The starting design is an antibody Fv that sits against a mostly helical face of thioredoxin from Weeksellaceae. Nothing here has been tested at the bench: the structures and all effects on binding are a model's predictions.

Target sequence: MDLLEKIQSDKFYLIDFYAAWCAPCKMQVEILDDLQTKLPNHVEIIKIDVDLDKLNTIQFDAMYQVQGVPTLMLFHQGKLLWKHYGVKFGDDLLTIINQHVNN

Starting design: VH: EVQLLESGGGLVQPGGSLRLSCAASGFTFSKYTLYWVRQAPGKGLEWVSSINPVLGNTYYADSVKGRFTISRDNSKNTLYLQMNSLRAEDTAVYYCARADYSPDDLEADYWGQGTLVTVSS VL: DIQMTQSPSSLSASVGDRVTITCRASQSVSFYLNWYQQKPGKAPKLLIYAADILNSGVPSRFSGSGSGTDFTLTISSLQPEDFATYYCQQFKYYPRTFGQGTKLEIK

Predicted structure:
């Protein structure tokens, strides 16, 4: 999948760059699974294993800087709206997403 | 077909200036990291400078910081390297290159053929 | 800055030999490691990127392995056209850095 092409659509994309060996990443995935049930249909969560999807990881690192794992990025129509390195909890994420979606 | 063509090399005295150009074709110029690598005669490869897509951040080797400036003109599909306060140790073949790690592209990296810069009295 | 140390600095080998070149980073660069081949008078050519992915058009006798700090380029059966200098390069951190090169001579 060409992730750069996918994020060009009208949807909002929350991307989680993670690794299987990364303990904080497991916490972030659980947070995102819960969050998915609370998001509108035009917000999609994408999870990228940096070790399995090296090419999309390298491309986004060059373009937007993937500082480490976990790193979260929020996109709309190909534009980076927000980025965070580290775990972000669900209430904060929902607030951040709603601020960008409602603007 | 992807093409990168360097120009602007030549003989220059120490303390002088030179502007290298890299004309690009066959790809969407603004989407890729572009960079310069040099190779002194008989020596290895040395990364000189990069300019990232989108955010446009620029980076320089310590040996050239403050003297060299990388830039791109997306309207002309051209990468530049402005070289000021040139020194004998800047003598090298200068290559421009494009990095691309997209899953859809056939080749991840393209290089020009290089342009020679000679800094000598 | 990340130092990249290649071993050996040079070697001679015969056609058909298995050749192994190593590259060690002074700190982890994950999989952000390229291998280049350069023949005299020519621009470098990318062989392997992201540690182990074969670039398009590169013969299958070339392979890469490793992650973190230790990386290997292998040529499984050396051919006459493989006479060249080989460089590793990390692209995780700025400044980007190359190894010092490994000159491969064919006996």
């Amino acid at each position: 999948m060409d992730l750069l092409e996918k994020i060009q659509s009208d949807k909002f994309y929350l991307i989680d760059f993670y690794a299987a060996w990364c303990a904080p990443c497991k916490m972030q995935v659980e947070i995102l699974d819960d969050l998915q049930t609370k998001l509108p249909n035009h917000v999609e969560i994408i999870k990228i294993d940096v070790d399995l999807d090296k090419l999309n990881t390298i491309q986004f690192d060059a373009m937007y800087q993937v500082q480490g794992v976990p790193t979260l990025m929020l996109f709309h129509q190909g534009k980076l709206l927000w980025k965070h390195y580290g775990v972000k909890f669900g209430d904060d994420l929902l607030t951040i997403i709603n601020q960008h979606v409602n603007n | 077909e992807v093409q990168l063509l360097e120009s602007g090399g030549g003989l220059v005295q120490p303390g002088g200036s030179l502007r290298l150009s890299c004309a690009a074709s066959g790809f969407t110029f603004s989407k890729y990291t572009l960079y310069w690598v040099r190779q002194a005669p008989g020596k290895g490869l040395e990364w000189v400078s990069s300019i990232n897509p989108v955010l446009g951040n620029t980076y320089y080797a310590d040996s050239v910081k403050g003297r060299f400036t990388i830039s791109r003109d997306n309207s002309k599909n051209t990468l530049y390297l402005q070289m000021n306060s040139l020194r004998a140790e800047d003598t090298a073949v200068y290559y421009c290159a494009r990095a691309d790690y997209s899953p859809d592209d056939l080749e991840a990296d393209y290089w020009g053929q290089g342009t020679l810069v000679t800094v000598s009295s | 800055d990340i130092q990249m140390t290649q071993s050996p600095s040079s070697l001679s080998a015969s056609v058909g030999d298995r050749v192994t070149i190593t590259c060690r980073a002074s700190q982890s660069v994950s999989f952000y490691l390229n291998w280049y081949q350069q023949k005299p008078g020519k621009a470098p050519k990318l062989l392997i990127y992201a540690a182990d992915i074969l670039n398009s058009g590169v013969p299958s006798r070339f392979s890469g392995s490793g992650s973190g700090t230790d990386f290997t380029l292998t040529i499984s059966s050396l051919q006459p056209e493989d006479f060249a200098t080989y460089y590793c390069q990390q692209f995780k951190y700025y400044p980007r850095t190359f190894g010092q090169g490994t000159k491969l001579e064919i006996k």

Numbering runs sequentially along each chain rather than by an antibody scheme, and binder residues are marked heavy or light.

Heavy Y101 and light F31, Y32 and F91 gather around target I58, while heavy P103 and light Y49 and I53 cover target L55. Light D52 forms a salt bridge with target K54. CDR-H2 lies along target M63, Y64 and Q65, and heavy D104 sits near target D2 and E5. Each mutant is made from, and compared with, the best design so far, called the template.

## Mutant 1

What do heavy N57K in CDR-H2, heavy S102F in CDR-H3 and light Y49F in the framework do together?

Result: The combination is predicted to impair binding and is dropped. In the template, heavy N57 grazes target Q65, heavy S102 skims target D2, L55 and Q59, and light Y49 rests on target L55. The mutant cannot be placed reliably. A phenyl ring may crowd the serine's site, but no single mutation can be blamed.

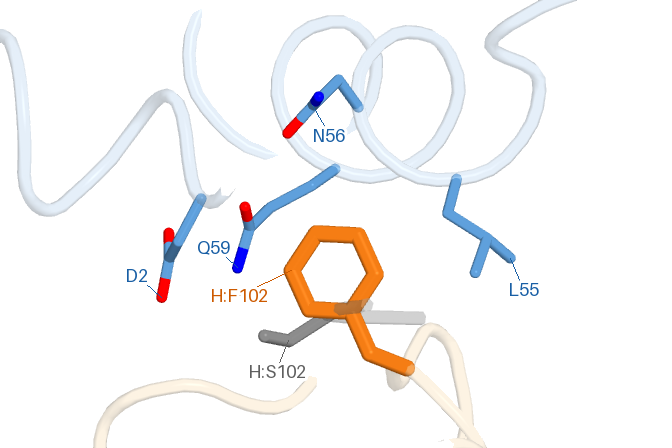
Heavy S102F near target D2, L55, N56 and Q59, with the old side chain gray, the new one orange and target residues blue. These views use one predicted model apiece and draw its polar contacts as dashes; the description keeps to bonds found in a majority of the models.

## Mutant 2

How does heavy P103N, in CDR-H3, fare?

Result: It scores level with the template, which stays. Proline lies against target L55, whereas asparagine finds no lasting contact. That packing seems dispensable, perhaps because light Y49 and I53 also cover the leucine.

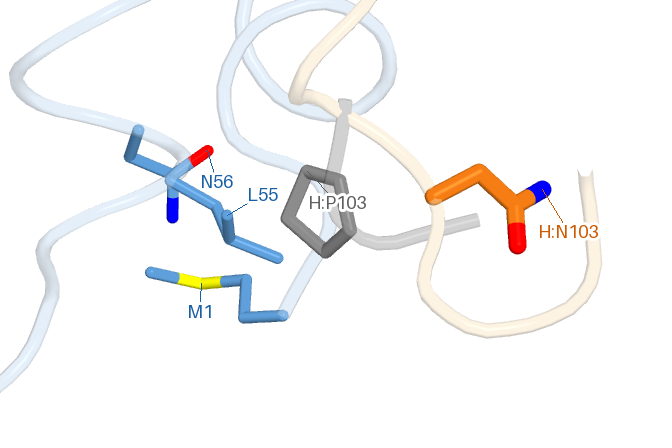
Heavy P103N beside target M1, L55 and N56.

## Mutant 3

What happens when light D52E lengthens an acidic side chain in CDR-L2?

Result: It is expected to reduce affinity sharply and is discarded. Aspartate pairs with target K54, but with glutamate no dependable binding pose emerges. Since the charge is unchanged, the salt bridge probably depends on the reach and geometry of the shorter side chain.

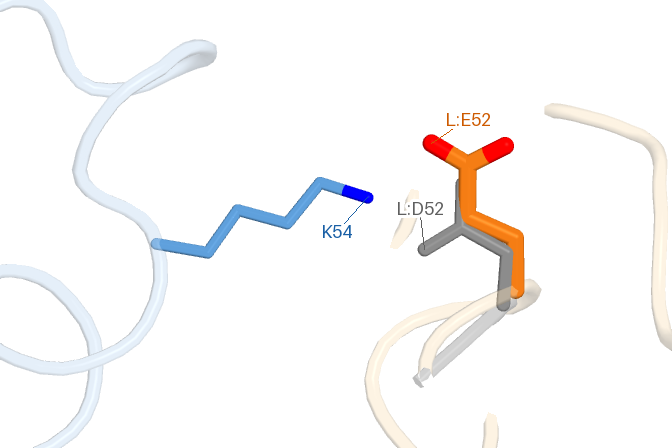
Light D52E laid onto the template's pose, with target K54.

## Mutant 4

What comes of heavy D104S in CDR-H3?

Result: The mutation is predicted to improve binding, and this mutant becomes the template. Aspartate holds a negative charge close to the acidic target D2 and E5. Serine hydrogen-bonds to both and keeps the packing against target D2, which heavy P103 now also touches. Exchanging repulsion for hydrogen bonds is the likely reason for the gain.

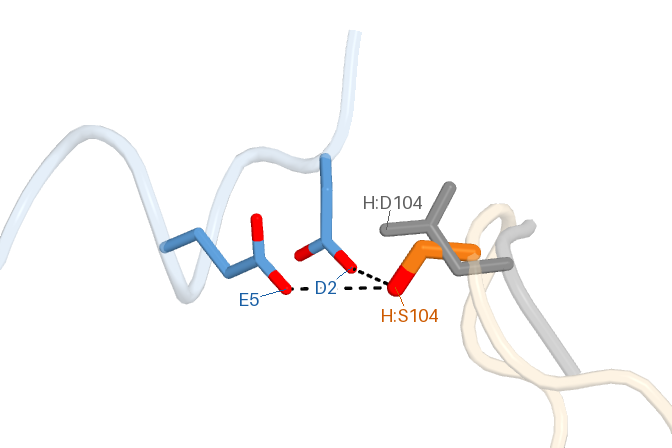
Heavy D104S with target D2 and E5.

## Mutant 5

How do light F31Y and light L33F, both in CDR-L1, compare with the template?

Result: The pair outperforms it in silico, and both are carried forward. Light F31 leans on target K54 and I58. Tyrosine keeps those contacts, packs against target V50 and hydrogen-bonds to its backbone. Light Y32 also gains a hydrogen bond to target D61, while heavy P53 loses touch with target A62. Light position 33 has no steady contact either way, so the added hydroxyl is the plausible contributor, though it is not tested alone.

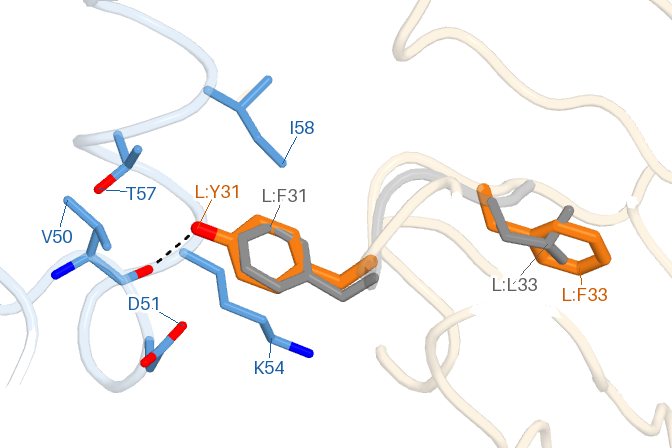
Light F31Y and L33F with target V50, D51, K54, T57 and I58.

## Mutant 6

What follows from heavy P53G, heavy S102G and light Y32I, spread over three loops?

Result: The mutant scores far below the template and is set aside. Beforehand, heavy P53 touches target M63, heavy S102 hydrogen-bonds to target D2, and light Y32 covers target I58 while bonding to target D61. Afterward the pose is uncertain. Glycines may loosen the loops, and isoleucine lacks both ring and hydroxyl, but these effects cannot be separated.

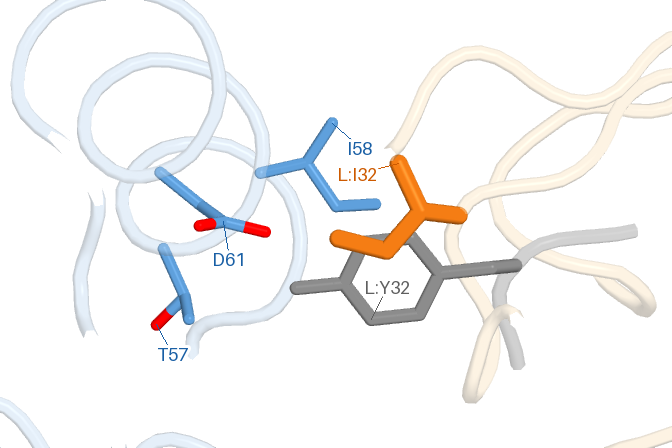
Light Y32I with target T57, I58 and D61.

## Mutant 7

What does heavy L106K do by adding a positive charge to CDR-H3?

Result: It is expected to hurt badly on this template, so leucine stays. The leucine has no steady contact with the target, yet the mutant cannot be positioned with confidence. The contacts do not explain the loss.

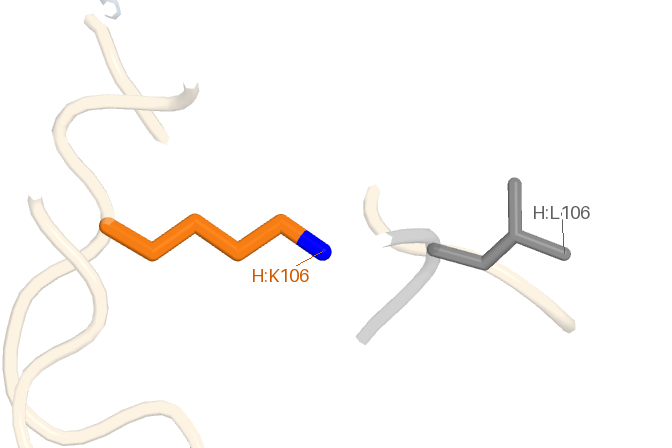
Heavy L106K laid onto the template's pose, with no target residue close enough to draw.

## Mutant 8

How does the design respond to heavy S102L and P103T in CDR-H3, plus light F91G in CDR-L3?

Result: These mutations are predicted to impair binding severely, and none is kept. In the template, heavy S102 bonds to target D2, heavy P103 meets target D2, L55 and N56, and light F91 presses on target I58. The mutant has no trustworthy pose. Removing a ring beside target I58 could leave a cavity, although the heavy mutations may share the blame.

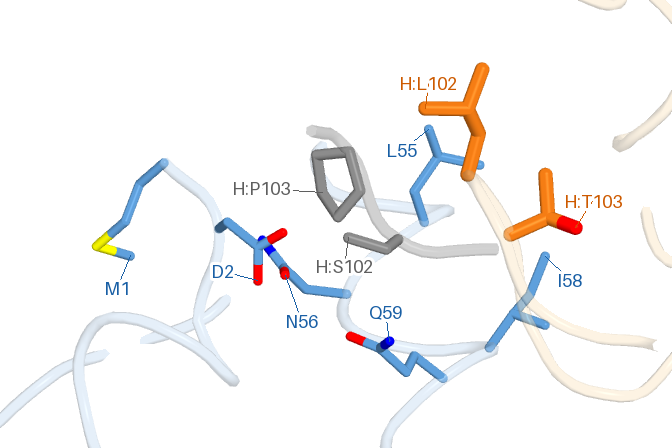
Heavy P103T and S102L laid onto the template's pose, with target M1, D2, L55, N56, I58 and Q59.

## Mutant 9

What is the effect of light V29I in CDR-L1?

Result: Predicted affinity is about the same, and the template stands. Neither valine nor the slightly larger isoleucine engages the target steadily, which fits a neutral swap.

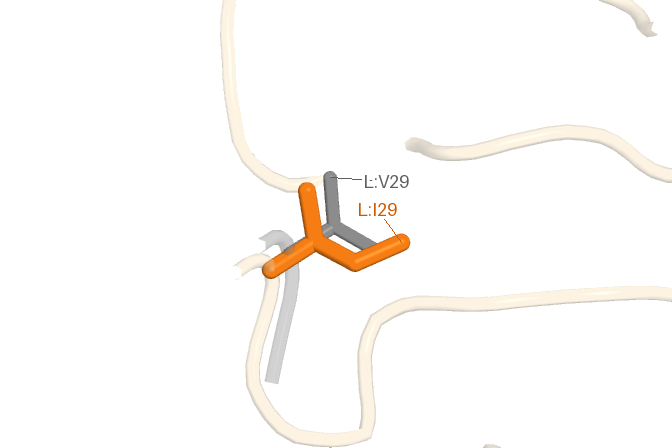
Light V29I, with no target residue near enough to show.

## Mutant 10

What happens with heavy D105S in CDR-H3?

Result: It is expected to enhance affinity and joins the template. Neither residue holds a contact with the target, but heavy S102 trades its hydrogen bond to target D2 for one from its backbone to target Q59. The benefit therefore looks indirect, perhaps from a resettled loop or less negative charge near an acidic patch.

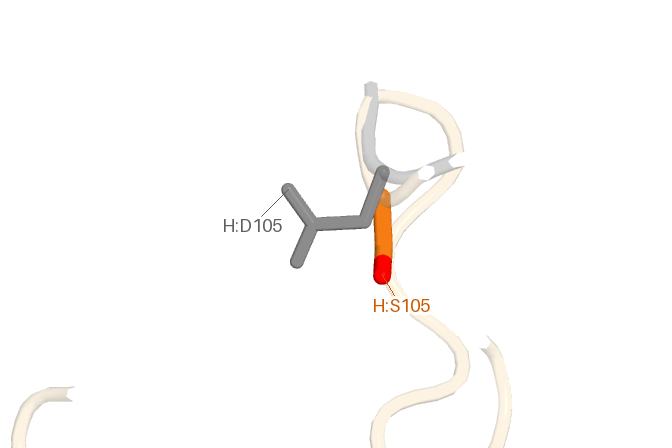
Heavy D105S, with no target residue in drawing range.

## Mutant 11

How do heavy T33L in CDR-H1, heavy L55D in CDR-H2 and light R96H in CDR-L3 perform together?

Result: The mutant scores above the template and replaces it. Heavy position 33 loses a faint contact with target A62. Heavy L55 packs against target Q65, which the aspartate only brushes, and light position 96 has no steady contact before or after. Elsewhere, heavy N52 gains a hydrogen bond to the backbone of target A62 as heavy P53 leaves target M63. A shift in CDR-H2 may explain the gain, but no one mutation can be credited.

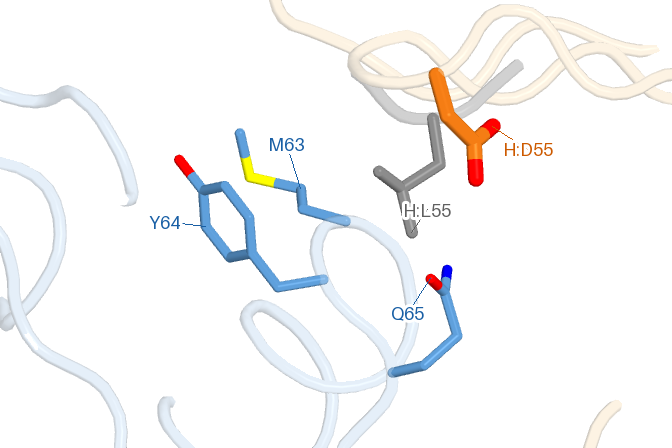
Heavy L55D with target M63, Y64 and Q65.

## Mutant 12

What if heavy A99F puts a ring near the base of CDR-H3?

Result: It is expected neither to help nor to hurt, and is not adopted. Alanine and phenylalanine both lack a lasting target contact, so the extra bulk appears tolerated without adding to the interface.

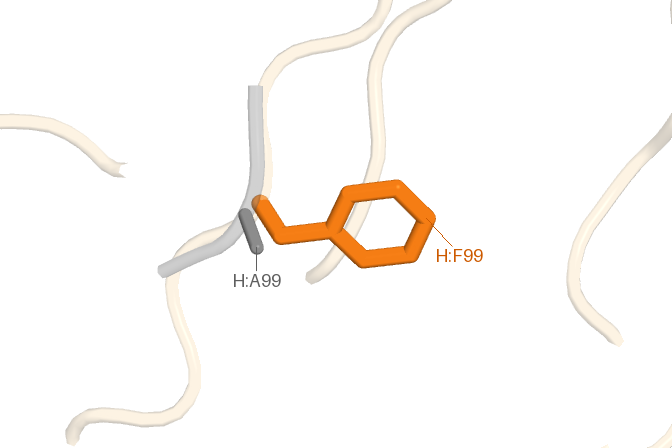
Heavy A99F, with no target residue close enough to draw.

## Mutant 13

What happens when heavy A99F, heavy L106K and light V29I are combined?

Result: The trio scores on a par with the template, which is retained. None of these positions contacts the target steadily, before or after. Heavy L106K is far more costly in mutant 7, and the contacts do not say why. Either its companions or the intervening template changes may accommodate it here.

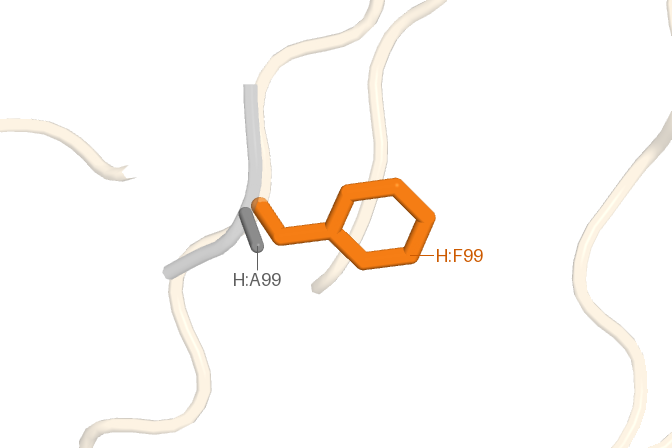
Heavy A99F in the triple mutant, with no target residue near enough to show.

## Mutant 14

What does heavy Y101A, in CDR-H3, do?

Result: It underperforms in silico by a wide margin, so tyrosine stays. Heavy Y101 packs against target I58 and bonds through its backbone to target Q59, whereas alanine merely grazes target L55. Heavy S104 also loses hydrogen bonds to target D2 and E5, and light K92 loses its salt bridge with target D61. New packing by heavy P53 and light Y49 and A50 does not compensate. The ring seems to hold the wider interface in register.

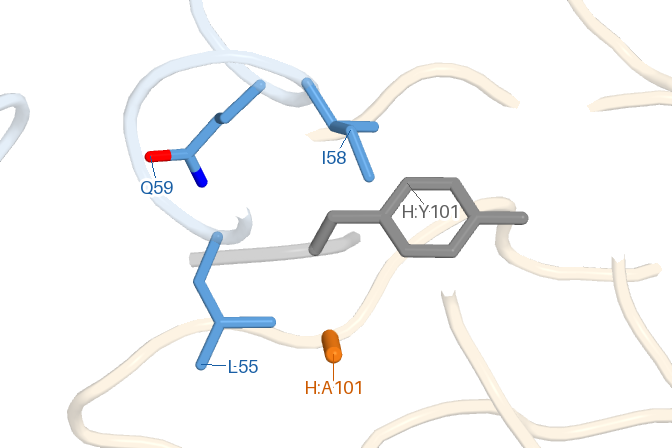
Heavy Y101A with target L55, I58 and Q59.

## Mutant 15

How do heavy N52I, heavy P103G and light Y31L fare as a set?

Result: They are expected to reduce affinity greatly and are discarded. In the template, heavy N52 and light Y31 hydrogen-bond to the backbone of target A62 and V50 respectively, and heavy P103 touches target D2, L55 and N56. No reliable pose is found for the mutant. Aliphatic side chains cannot make those bonds, and glycine may slacken CDR-H3, but each mutation's share is unknown.

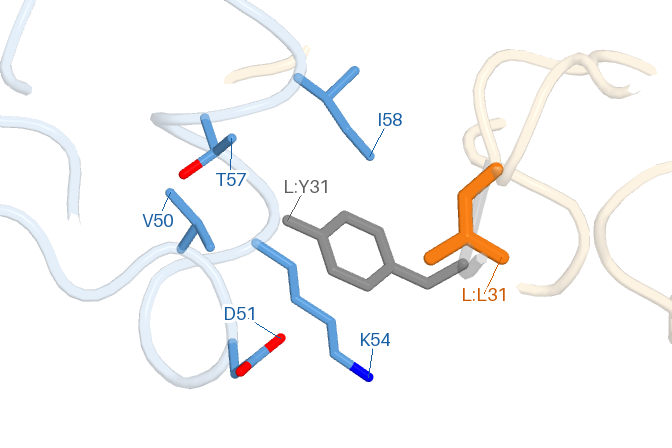
Light Y31L with target V50, D51, K54, T57 and I58.

## Mutant 16

What do heavy A99F and heavy L106K do as a pair?

Result: Binding is predicted to be essentially unchanged, and the template stays. Both positions again lack steady target contacts, and tolerance of the lysine evidently does not require light V29I.

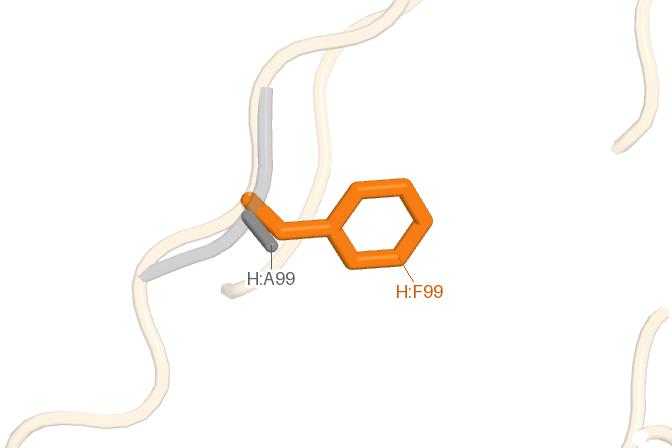
Heavy A99F in the double mutant, with no target residue in drawing range.

## Mutant 17

How does light V29I behave on the present template?

Result: It scores about the same and is left out. As in mutant 9, neither side chain makes a lasting target contact, so the extra carbon seems to have little to offer.

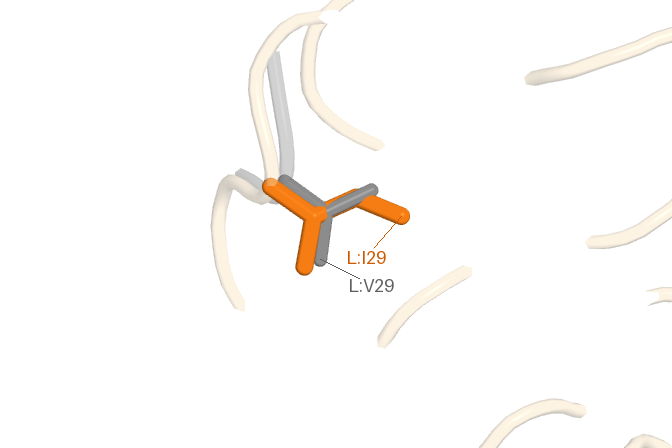
Light V29I, with no target residue close enough to draw.

## What the target favors

The best design is mutant 11, which scores far above the start and has a confidently predicted interface. It carries heavy T33L, L55D, D104S and D105S, with light F31Y, L33F and R96H.

Final design: VH: EVQLLESGGGLVQPGGSLRLSCAASGFTFSKYLLYWVRQAPGKGLEWVSSINPVDGNTYYADSVKGRFTISRDNSKNTLYLQMNSLRAEDTAVYYCARADYSPSSLEADYWGQGTLVTVSS VL: DIQMTQSPSSLSASVGDRVTITCRASQSVSYYFNWYQQKPGKAPKLLIYAADILNSGVPSRFSGSGSGTDFTLTISSLQPEDFATYYCQQFKYYPHTFGQGTKLEIK

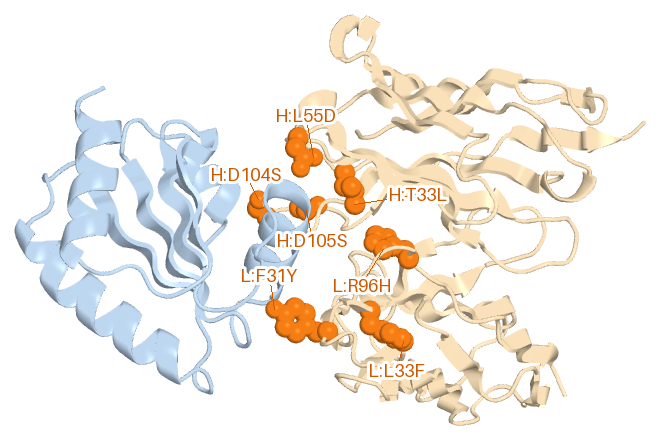
The whole final complex, with the target pale blue, the binder pale orange and side chains that differ from the start as orange spheres.

The predictions favor aromatic rings around target I58, supplied by heavy Y101 and light Y31, Y32 and F91, with the clearest evidence for heavy Y101. Target L55 takes hydrophobic cover from light Y49 and I53 and heavy P103, although asparagine can replace that proline. Heavy V54 covers target M63 and Y64.

Around this core, they favor polar groups of suitable reach. Light D52 pairs with target K54, and light Y32 and K92 engage target D61. Light Y31 and heavy N52 bond to the target's backbone. Near target D2 and E5, serine is preferred to aspartate at heavy 104, and the same swap appears to help indirectly at heavy 105.

The predictions argue against an acid facing that acidic patch, glutamate at light 52 and alanine at heavy 101. Combinations that strip rings from around target I58 while putting glycine into the loops also fare poorly. Added hydrophobic bulk at heavy 99 or light 29 brings no predicted gain, and lysine at heavy 106 is neutral at best.